Substitutions in a minibinder against an Actinomycetota toxin

The target was a toxin from Actinomycetota, possibly a single domain of it.

Target sequence: MGVVNDEPIILESAHRHGASEADMLHALRFATHHVSQSDDLVMFIGPDATGAPVEVGVVAWWGGELAVVHALRPARTKYLR

Starting minibinder sequence: SVSRVEHRVMTMILAEMAKELLGPEAGEKVYELGLKANPEHVAEDYRAVQEIKKNEEDPDERELKLATLLAKILRDLVAEYRAANQ

Predicted complex (target, then binder):
């Protein structure tokens, strides 16, 4: 059920809340749903390896890649509804 | 109207924010490309950054919005540079 299979670029802001890159990648690979927060930001919601919900914010990068700008473990309740 | 001094200062501020939020390579690119960009576009970007700072009081949401905007700013600067150098 995952929606992102290529490894994204992990940006500095993505580390702010202590989620590991492994948590981010697992959540993206096995994302259960996503929310378009703006024209430029999609929030993916998926589990880490333990099953805890993680929110991962993804943007387009200047070279055409995808980049993670945000990750939060556990995901905020507004994304679990 | 955007003066030469304003253009340089706004570019420097955007570049420092990009470095802090996206990483040093991004900061360096915003600085380099911002100086070459249309000053009015840089000013528009700067104003958008200032609007987020003014309007978003939750620091975590503010940071997310700023990082998202700066990623778009960098993408737009690269596109502008490429268009100018065809």
């Amino acid at each position: 059920m995952g929606v992102v299979n290529d490894e994204p670029i992990i940006l500095e802001s993505a580390h702010r809340h202590g989620a590991s890159e492994a948590d981010m990648l697992h959540a993206l690979r096995f994302a259960t749903h996503h929310v378009s927060q703006s024209d430029d930001l999609v929030m993916f919601i998926g589990p880490d390896a333990t099953g805890a919900p993680v929110e991962v914010g993804v943007v387009a990068w200047w070279g055409g890649e995808l980049a993670v700008v945000h990750a939060l473990r556990p995901a905020r309740t507004k994304y679990l509804r | 109207s955007v003066s030469r001094v304003e253009h340089r200062v706004m570019t420097m501020i955007l570049a420092e924010m990009a470095k802090e939020l996206l990483g040093p390579e991004a900061g360096e690119k915003v600085y380099e490309l911002g100086l070459k960009a249309n000053p009015e576009h840089v000013a528009e970007d700067y104003r958008a950054v200032q609007e987020i700072k003014k309007n978003e009081e939750d620091p975590d949401e503010r940071e997310l919005k700023l990082a998202t905007l700066l990623a778009k700013i960098l993408r737009d600067l690269v596109a502008e540079y490429r268009a100018a150098n065809q």

All structures were predicted, and each outcome came from comparing the modelled interfaces, so nothing here was measured.

Round 1. The substitution E63S, in helix 4 of the binder, made the modelled interaction much stronger. Glu63 had rested against the target's Arg16 and formed a salt bridge with it, whereas the serine only grazed that arginine. Further along the helix, the binder's Arg75 gained a contact with target Trp61. An exposed salt bridge often contributes little, and a smaller side chain may have let the helix settle more comfortably. This variant became the parent.

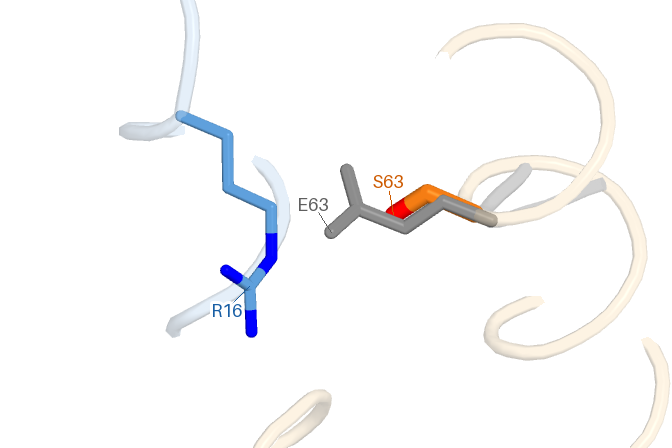
E63S beside target Arg16, with the old side chain in gray, the new one in orange and target residues in blue. Here and below, any dashes link polar atoms that lie close in one sampled model; the discussion ignores those that don't recur across predictions.

Round 2. A26G+D60S+R75H, spanning helices 2 and 4, came out far behind the parent in the prediction. Binder Ala26 had touched target Trp61, and binder Asp60 had touched target His17. The binder's Arg75 had done much more, forming a salt bridge with the target's Asp40, donating a hydrogen bond to its Ala60 backbone, and lying against its Ala60, Trp61 and Trp62. The variant could not be placed reliably and was dropped. Histidine lacks arginine's reach and dependable charge, which made R75H a plausible cause, but the three effects were not separated.

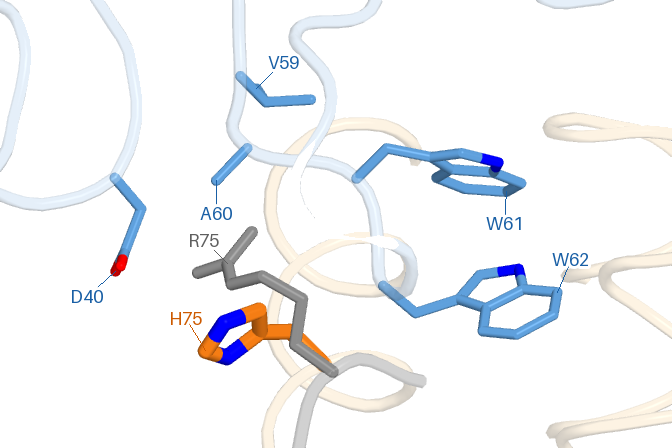
R75H with target Asp40, Val59, Ala60, Trp61 and Trp62.

Round 3. D60I, in helix 4, was predicted to diminish binding sharply. The parent's Asp60 lay against target His17, but with isoleucine there was no trustworthy pose from which to read new contacts. The substitution exchanged a small acidic side chain for a branched hydrophobic one, and the contacts did not reveal why this parent tolerated that so poorly. The parent was kept.

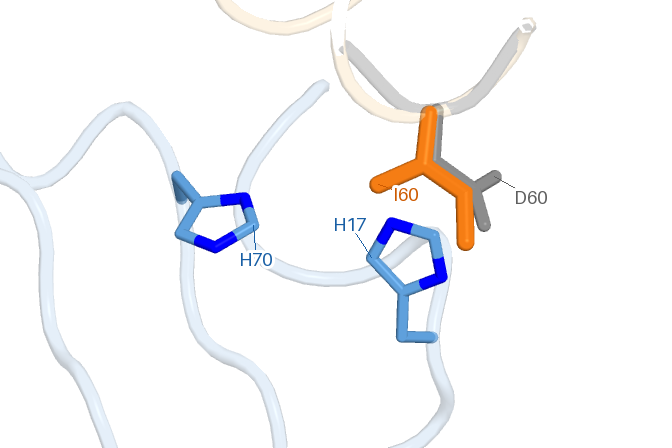
D60I laid onto the parent's pose, with target His17 and His70.

Round 4. With L21A, in helix 1, the modelled interaction got much weaker. The backbone of binder Leu21 had hydrogen-bonded to target Ser13, and the leucine had also nestled against that serine. Alanine preserved the hydrogen bonds but lost the packing. This suggested that the backbone bonds needed support from the side chain, perhaps to shield them from water or to steady the helix. Leucine stayed.

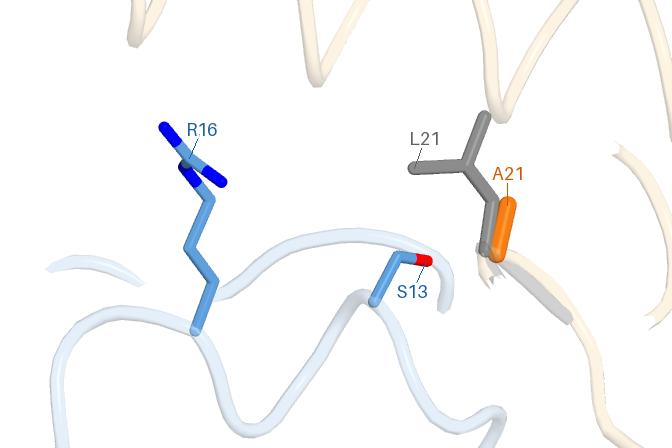
L21A with target Ser13 and Arg16.

Round 5. Y81E, near the end of helix 4, was expected to reduce affinity greatly. Neither tyrosine nor glutamate made a lasting contact with the target, and the only interface change was a new salt bridge between binder Asp60 and target Arg16. The contacts did not account for the loss, and the variant was set aside.

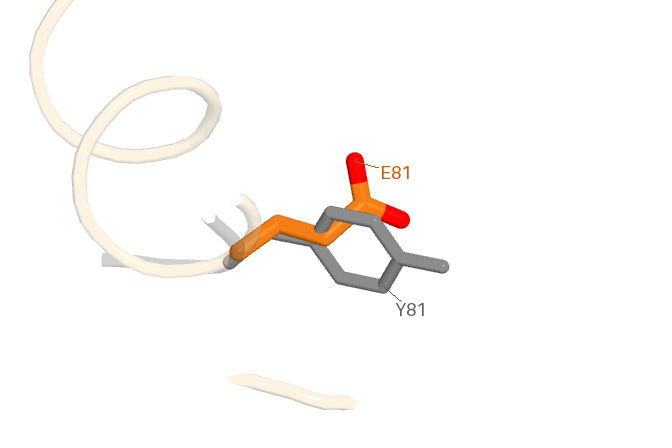
Y81E, with no target residue near enough to be drawn.

Round 6. T68R, in the middle of helix 4, fell far behind in the prediction. Binder Thr68 had sat against target Asp40, so an arginine might have seemed well placed for a salt bridge, yet the variant had no dependable pose. The long side chain may have found too little room where the helix met the target, whatever the attraction between the charges. Threonine was retained.

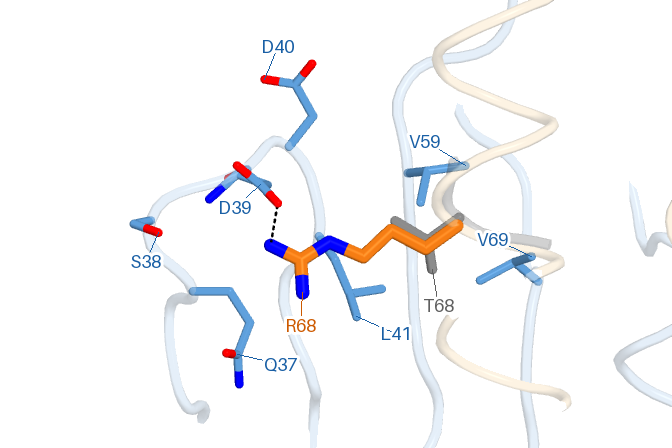
T68R among target Gln37, Ser38, Asp39, Asp40, Leu41, Val59 and Val69.

Round 7. R75P, also in helix 4, weakened the modelled interaction severely. Proline could supply neither the arginine's salt bridge to target Asp40 nor its hydrogen bond to the backbone of target Ala60, and it lacked the long side chain that had covered target Trp61 and Trp62. Proline also interrupts a helix's own hydrogen bonding. Either problem could have explained why no convincing complex emerged, and the parent stood.

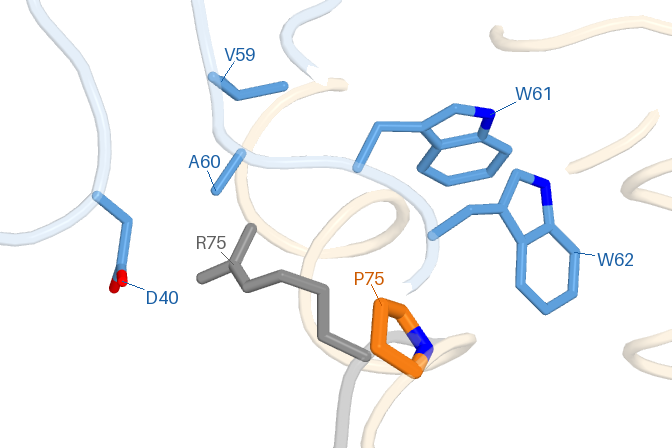
R75P with target Asp40, Val59, Ala60, Trp61 and Trp62.

Round 8. E20T+L64H+R82I, across helices 1 and 4, was predicted to diminish binding by a wide margin. In the parent, binder Glu20 and Arg82 only brushed target Glu12 and Trp62, respectively, while binder Leu64 was seated against target Leu41 and His70. The variant's placement was uncertain, and it was discarded. A polar histidine probably suited that largely nonpolar contact poorly, although the other two substitutions could also have contributed.

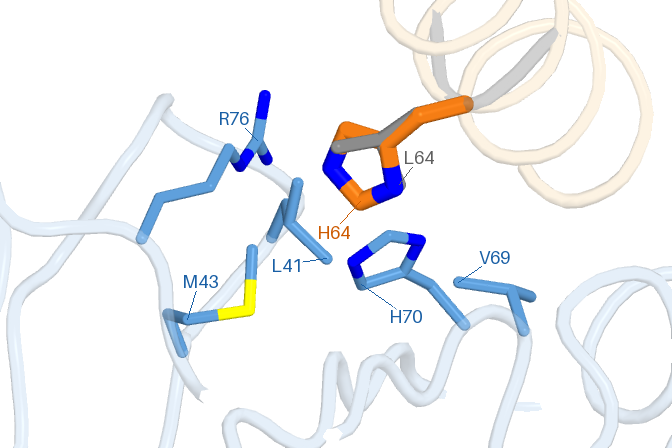
L64H laid onto the parent's pose, with target Leu41, Met43, Val69, His70 and Arg76.

Round 9. K53E, in helix 3, left the design far behind its parent in the prediction. Binder Lys53 had no persistent contact with the target, yet reversing its charge left the complex without a reliable pose. No direct contact explained this, though an effect on the binder's own fold or charge distribution was possible. The substitution was not kept.

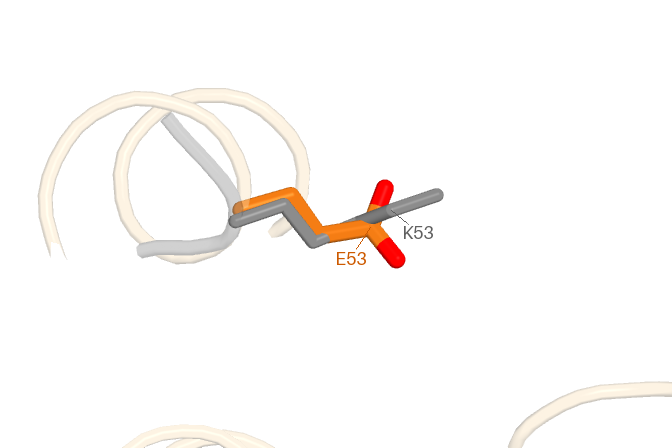
K53E, with no target residue close enough to show.

Round 10. For L21Y, in helix 1, the expected result was a large reduction in affinity. Tyrosine kept leucine's hydrogen bonds and packing with target Ser13 and also reached target Arg16. Elsewhere, binder Leu64 and Ala67 picked up target Met43 and Val69, respectively, while binder Thr68 lost target Asp40. These scattered changes hinted that the ring had nudged the binder into a poorer fit despite the added contacts. The parent was unchanged.

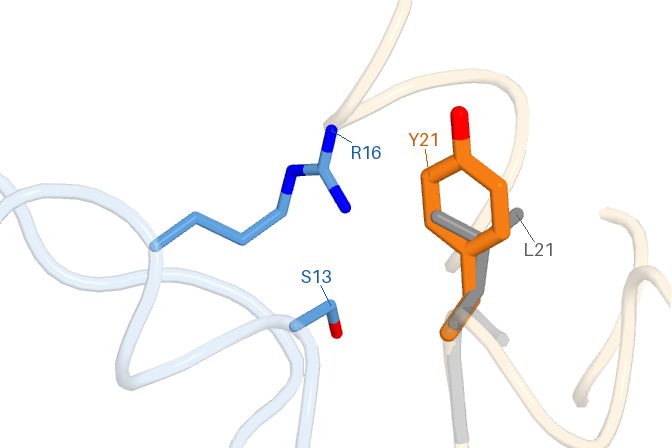
L21Y with target Ser13 and Arg16.

Round 11. The modelled interaction became much weaker with R82Y, at the end of helix 4. Binder Arg82 had made only glancing contact with target Trp62, and the tyrosine found no steady partner at all, so no aromatic stacking appeared. So small a contact change hardly explained the outcome, and the arginine's charge or its preference for helices may have mattered more. Arginine remained.

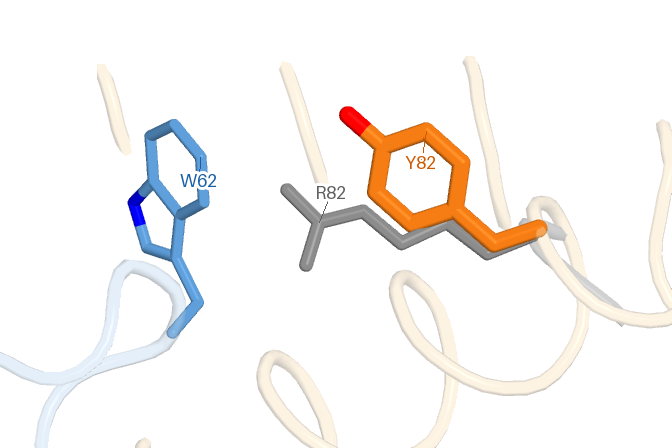
R82Y near target Trp62.

Round 12. T11V+L21F+A71P, in helices 1 and 4, came out far behind in the prediction. Binder Thr11 had made no regular target contact, whereas binder Leu21 had engaged target Ser13 and binder Ala71 had lain against target Trp61. The variant gave no credible pose and was abandoned. A proline within the main contact helix was a likely culprit, but a ring at position 21 was also suspect after round 10, and the blame could not be apportioned.

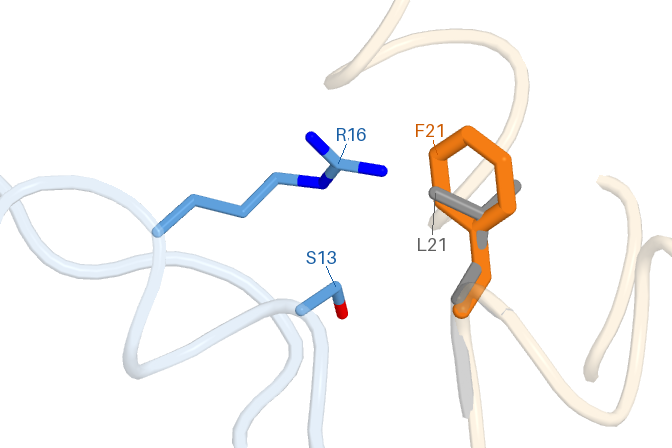
L21F with target Ser13 and Arg16.

Round 13. L22V, in helix 1, was expected to reduce affinity steeply. The binder's Leu22 had pressed against target Trp61, and with valine the binder could not be positioned with any certainty. Valine is hydrophobic too, but it is shorter and less at home in a helix, so it may have failed to reach the indole ring or unsettled the local fold. The parent kept its leucine.

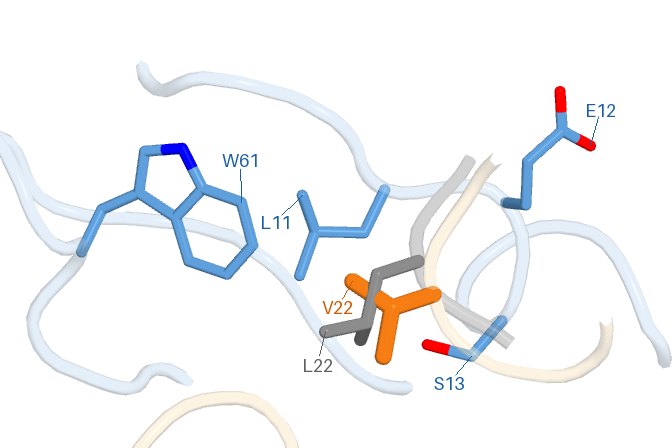
L22V with target Leu11, Glu12, Ser13 and Trp61.

Round 14. E20N, also in helix 1, was predicted to diminish binding greatly. Both glutamate and asparagine only skimmed target Glu12, so the contacts left the result unexplained. Losing a negative charge near target Arg16 was one possibility, and asparagine's poorer tendency to form helices was another. The variant went no further.

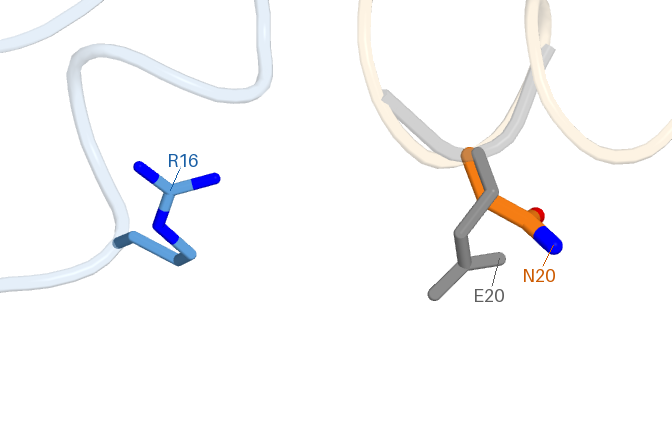
E20N near target Arg16.

Round 15. L22Y made the modelled interaction far weaker. Where the parent's helix 1 leucine had met target Trp61, the tyrosine variant offered no well-defined complex to inspect. Together with round 13, this suggested a snug hydrophobic site that suited leucine's shape better than a shorter side chain or a larger, more polar ring. Leucine was again retained.

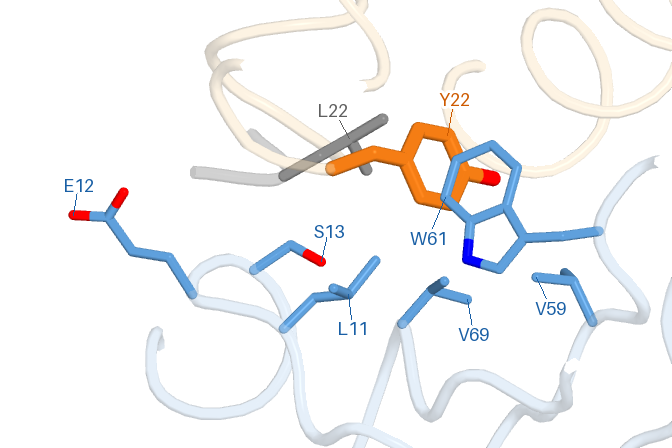
L22Y with target Leu11, Glu12, Ser13, Val59, Trp61 and Val69.

Round 16. Q50K+D60I+Y81E, in helices 3 and 4, was predicted to boost binding. Binder position 60 traded aspartate's contact with target His17 for a hydrophobic one between isoleucine and target Leu72. Binder Leu21 also gained target Arg16, while binder Thr68 lost target Asp40. Positions 50 and 81 had no steady target contact before or after. D60I and Y81E had each fared much worse alone, so their effects evidently depended on context. Lys50 might have compensated for them, or the charge added at 81 might have offset that removed at 60, but no single substitution could take the credit. All three joined E63S in the new parent.

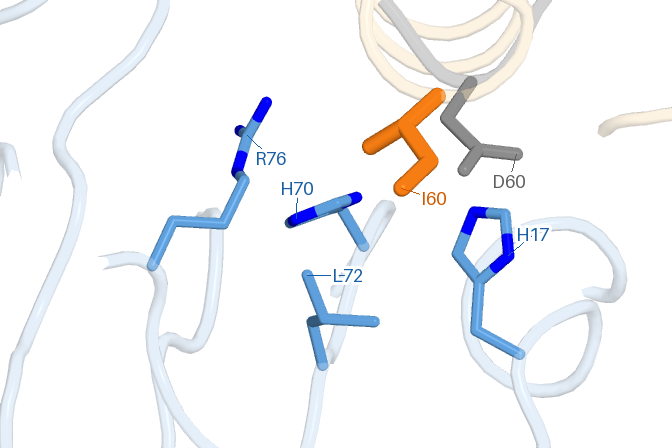
D60I with target His17, His70, Leu72 and Arg76.

Round 17. K53I, in helix 3, came out ahead of that parent in the prediction. Neither lysine nor isoleucine held a contact with the target, so the interface offered no direct explanation. Isoleucine may have improved packing between the binder's own helices. That reading would also fit round 9, since glutamate has less nonpolar surface than lysine, although the parents differed. K53I was carried forward.

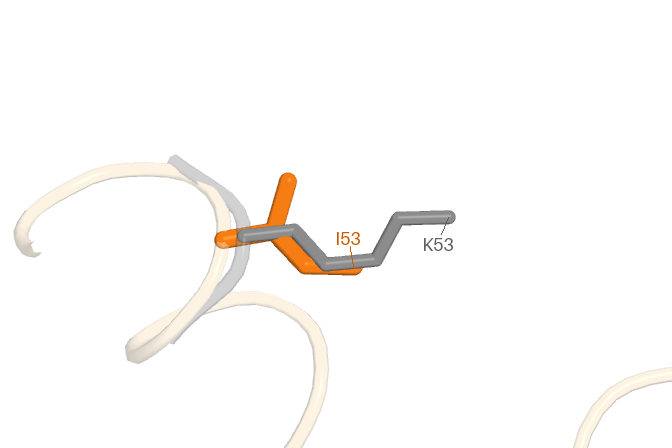
K53I, with no target residue within drawing distance.

Round 18. A67S, in helix 4, left predicted binding essentially unchanged. Binder Ala67 had been at the edge of contact with target Ser13 and Val69, and the serine hydrogen-bonded to the former and rested against the latter. Binder Leu64 also gained target Met43. The new hydrogen bond may only have repaid the cost of taking a hydroxyl group out of water. The parent kept its alanine.

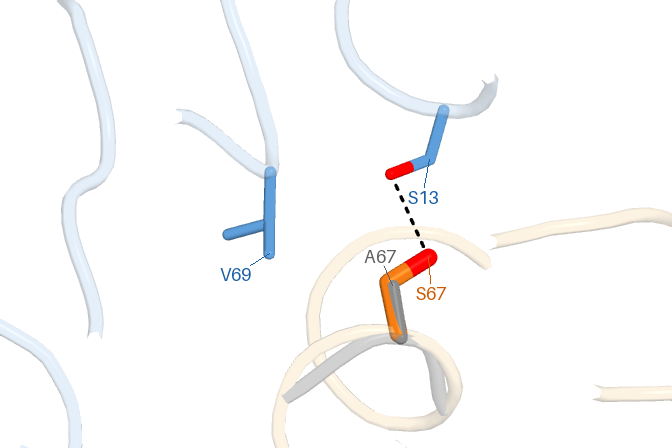
A67S with target Ser13 and Val69.

The best design overall was the one from round 17, carrying Q50K+K53I+D60I+E63S+Y81E. It came out far ahead of the starting design in the prediction, and its interface was modelled with confidence.

Final minibinder sequence: SVSRVEHRVMTMILAEMAKELLGPEAGEKVYELGLKANPEHVAEDYRAVKEIIKNEEDPIERSLKLATLLAKILRDLVAEERAANQ

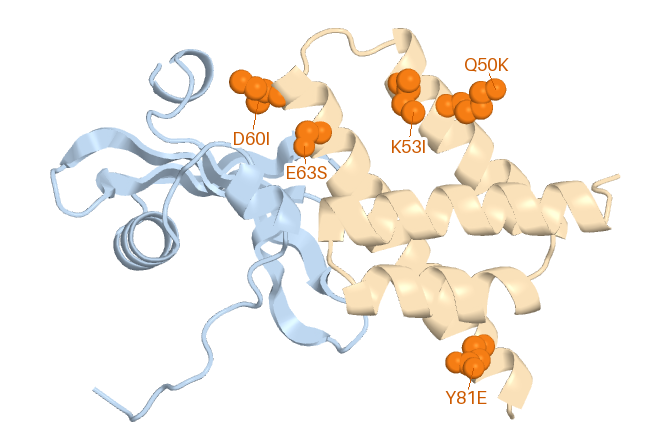
The whole final complex, with the target in pale blue, the binder in pale orange and the side chains that differ from the start as orange spheres.

The predictions favored a binder that surrounded the target's Trp61 and Trp62 with nonpolar surface. In the final model, binder Leu22, Ala26 and Ala71 met the first tryptophan, Lys29 and Val78 met the second, and Leu74 and Arg75 touched both. Arg75 also paired with target Asp40 and bonded to the backbone of target Ala60, while binder Lys72 lay against the same aspartate. Leucine at 22 and arginine at 75 were preferred in every comparison made. Toward the start of helix 4, the favored design set Leu64 against target Leu41 and His70 and Ile60 against target Leu72, though that isoleucine succeeded only alongside Q50K and Y81E.

Around this core, the predictions favored leucine at binder position 21, with its backbone bonded to target Ser13. They also favored glutamate at 20 and a small serine at 63, which in the final model made a salt bridge and a hydrogen bond, respectively, with target Arg16. Binder Glu61, never varied, supplied an acidic partner for target Arg76 and Lys78. Away from the interface, a hydrophobic residue was preferred at 53.

The predictions disfavored smaller or aromatic replacements for the binder's leucines at 21 and 22, arginine at 68, tyrosine at 82, glutamate at 53, and both variants that put proline into helix 4. Extra contacts alone did not ensure stronger predicted binding, and substitutions that fell behind singly could still be favored in combination.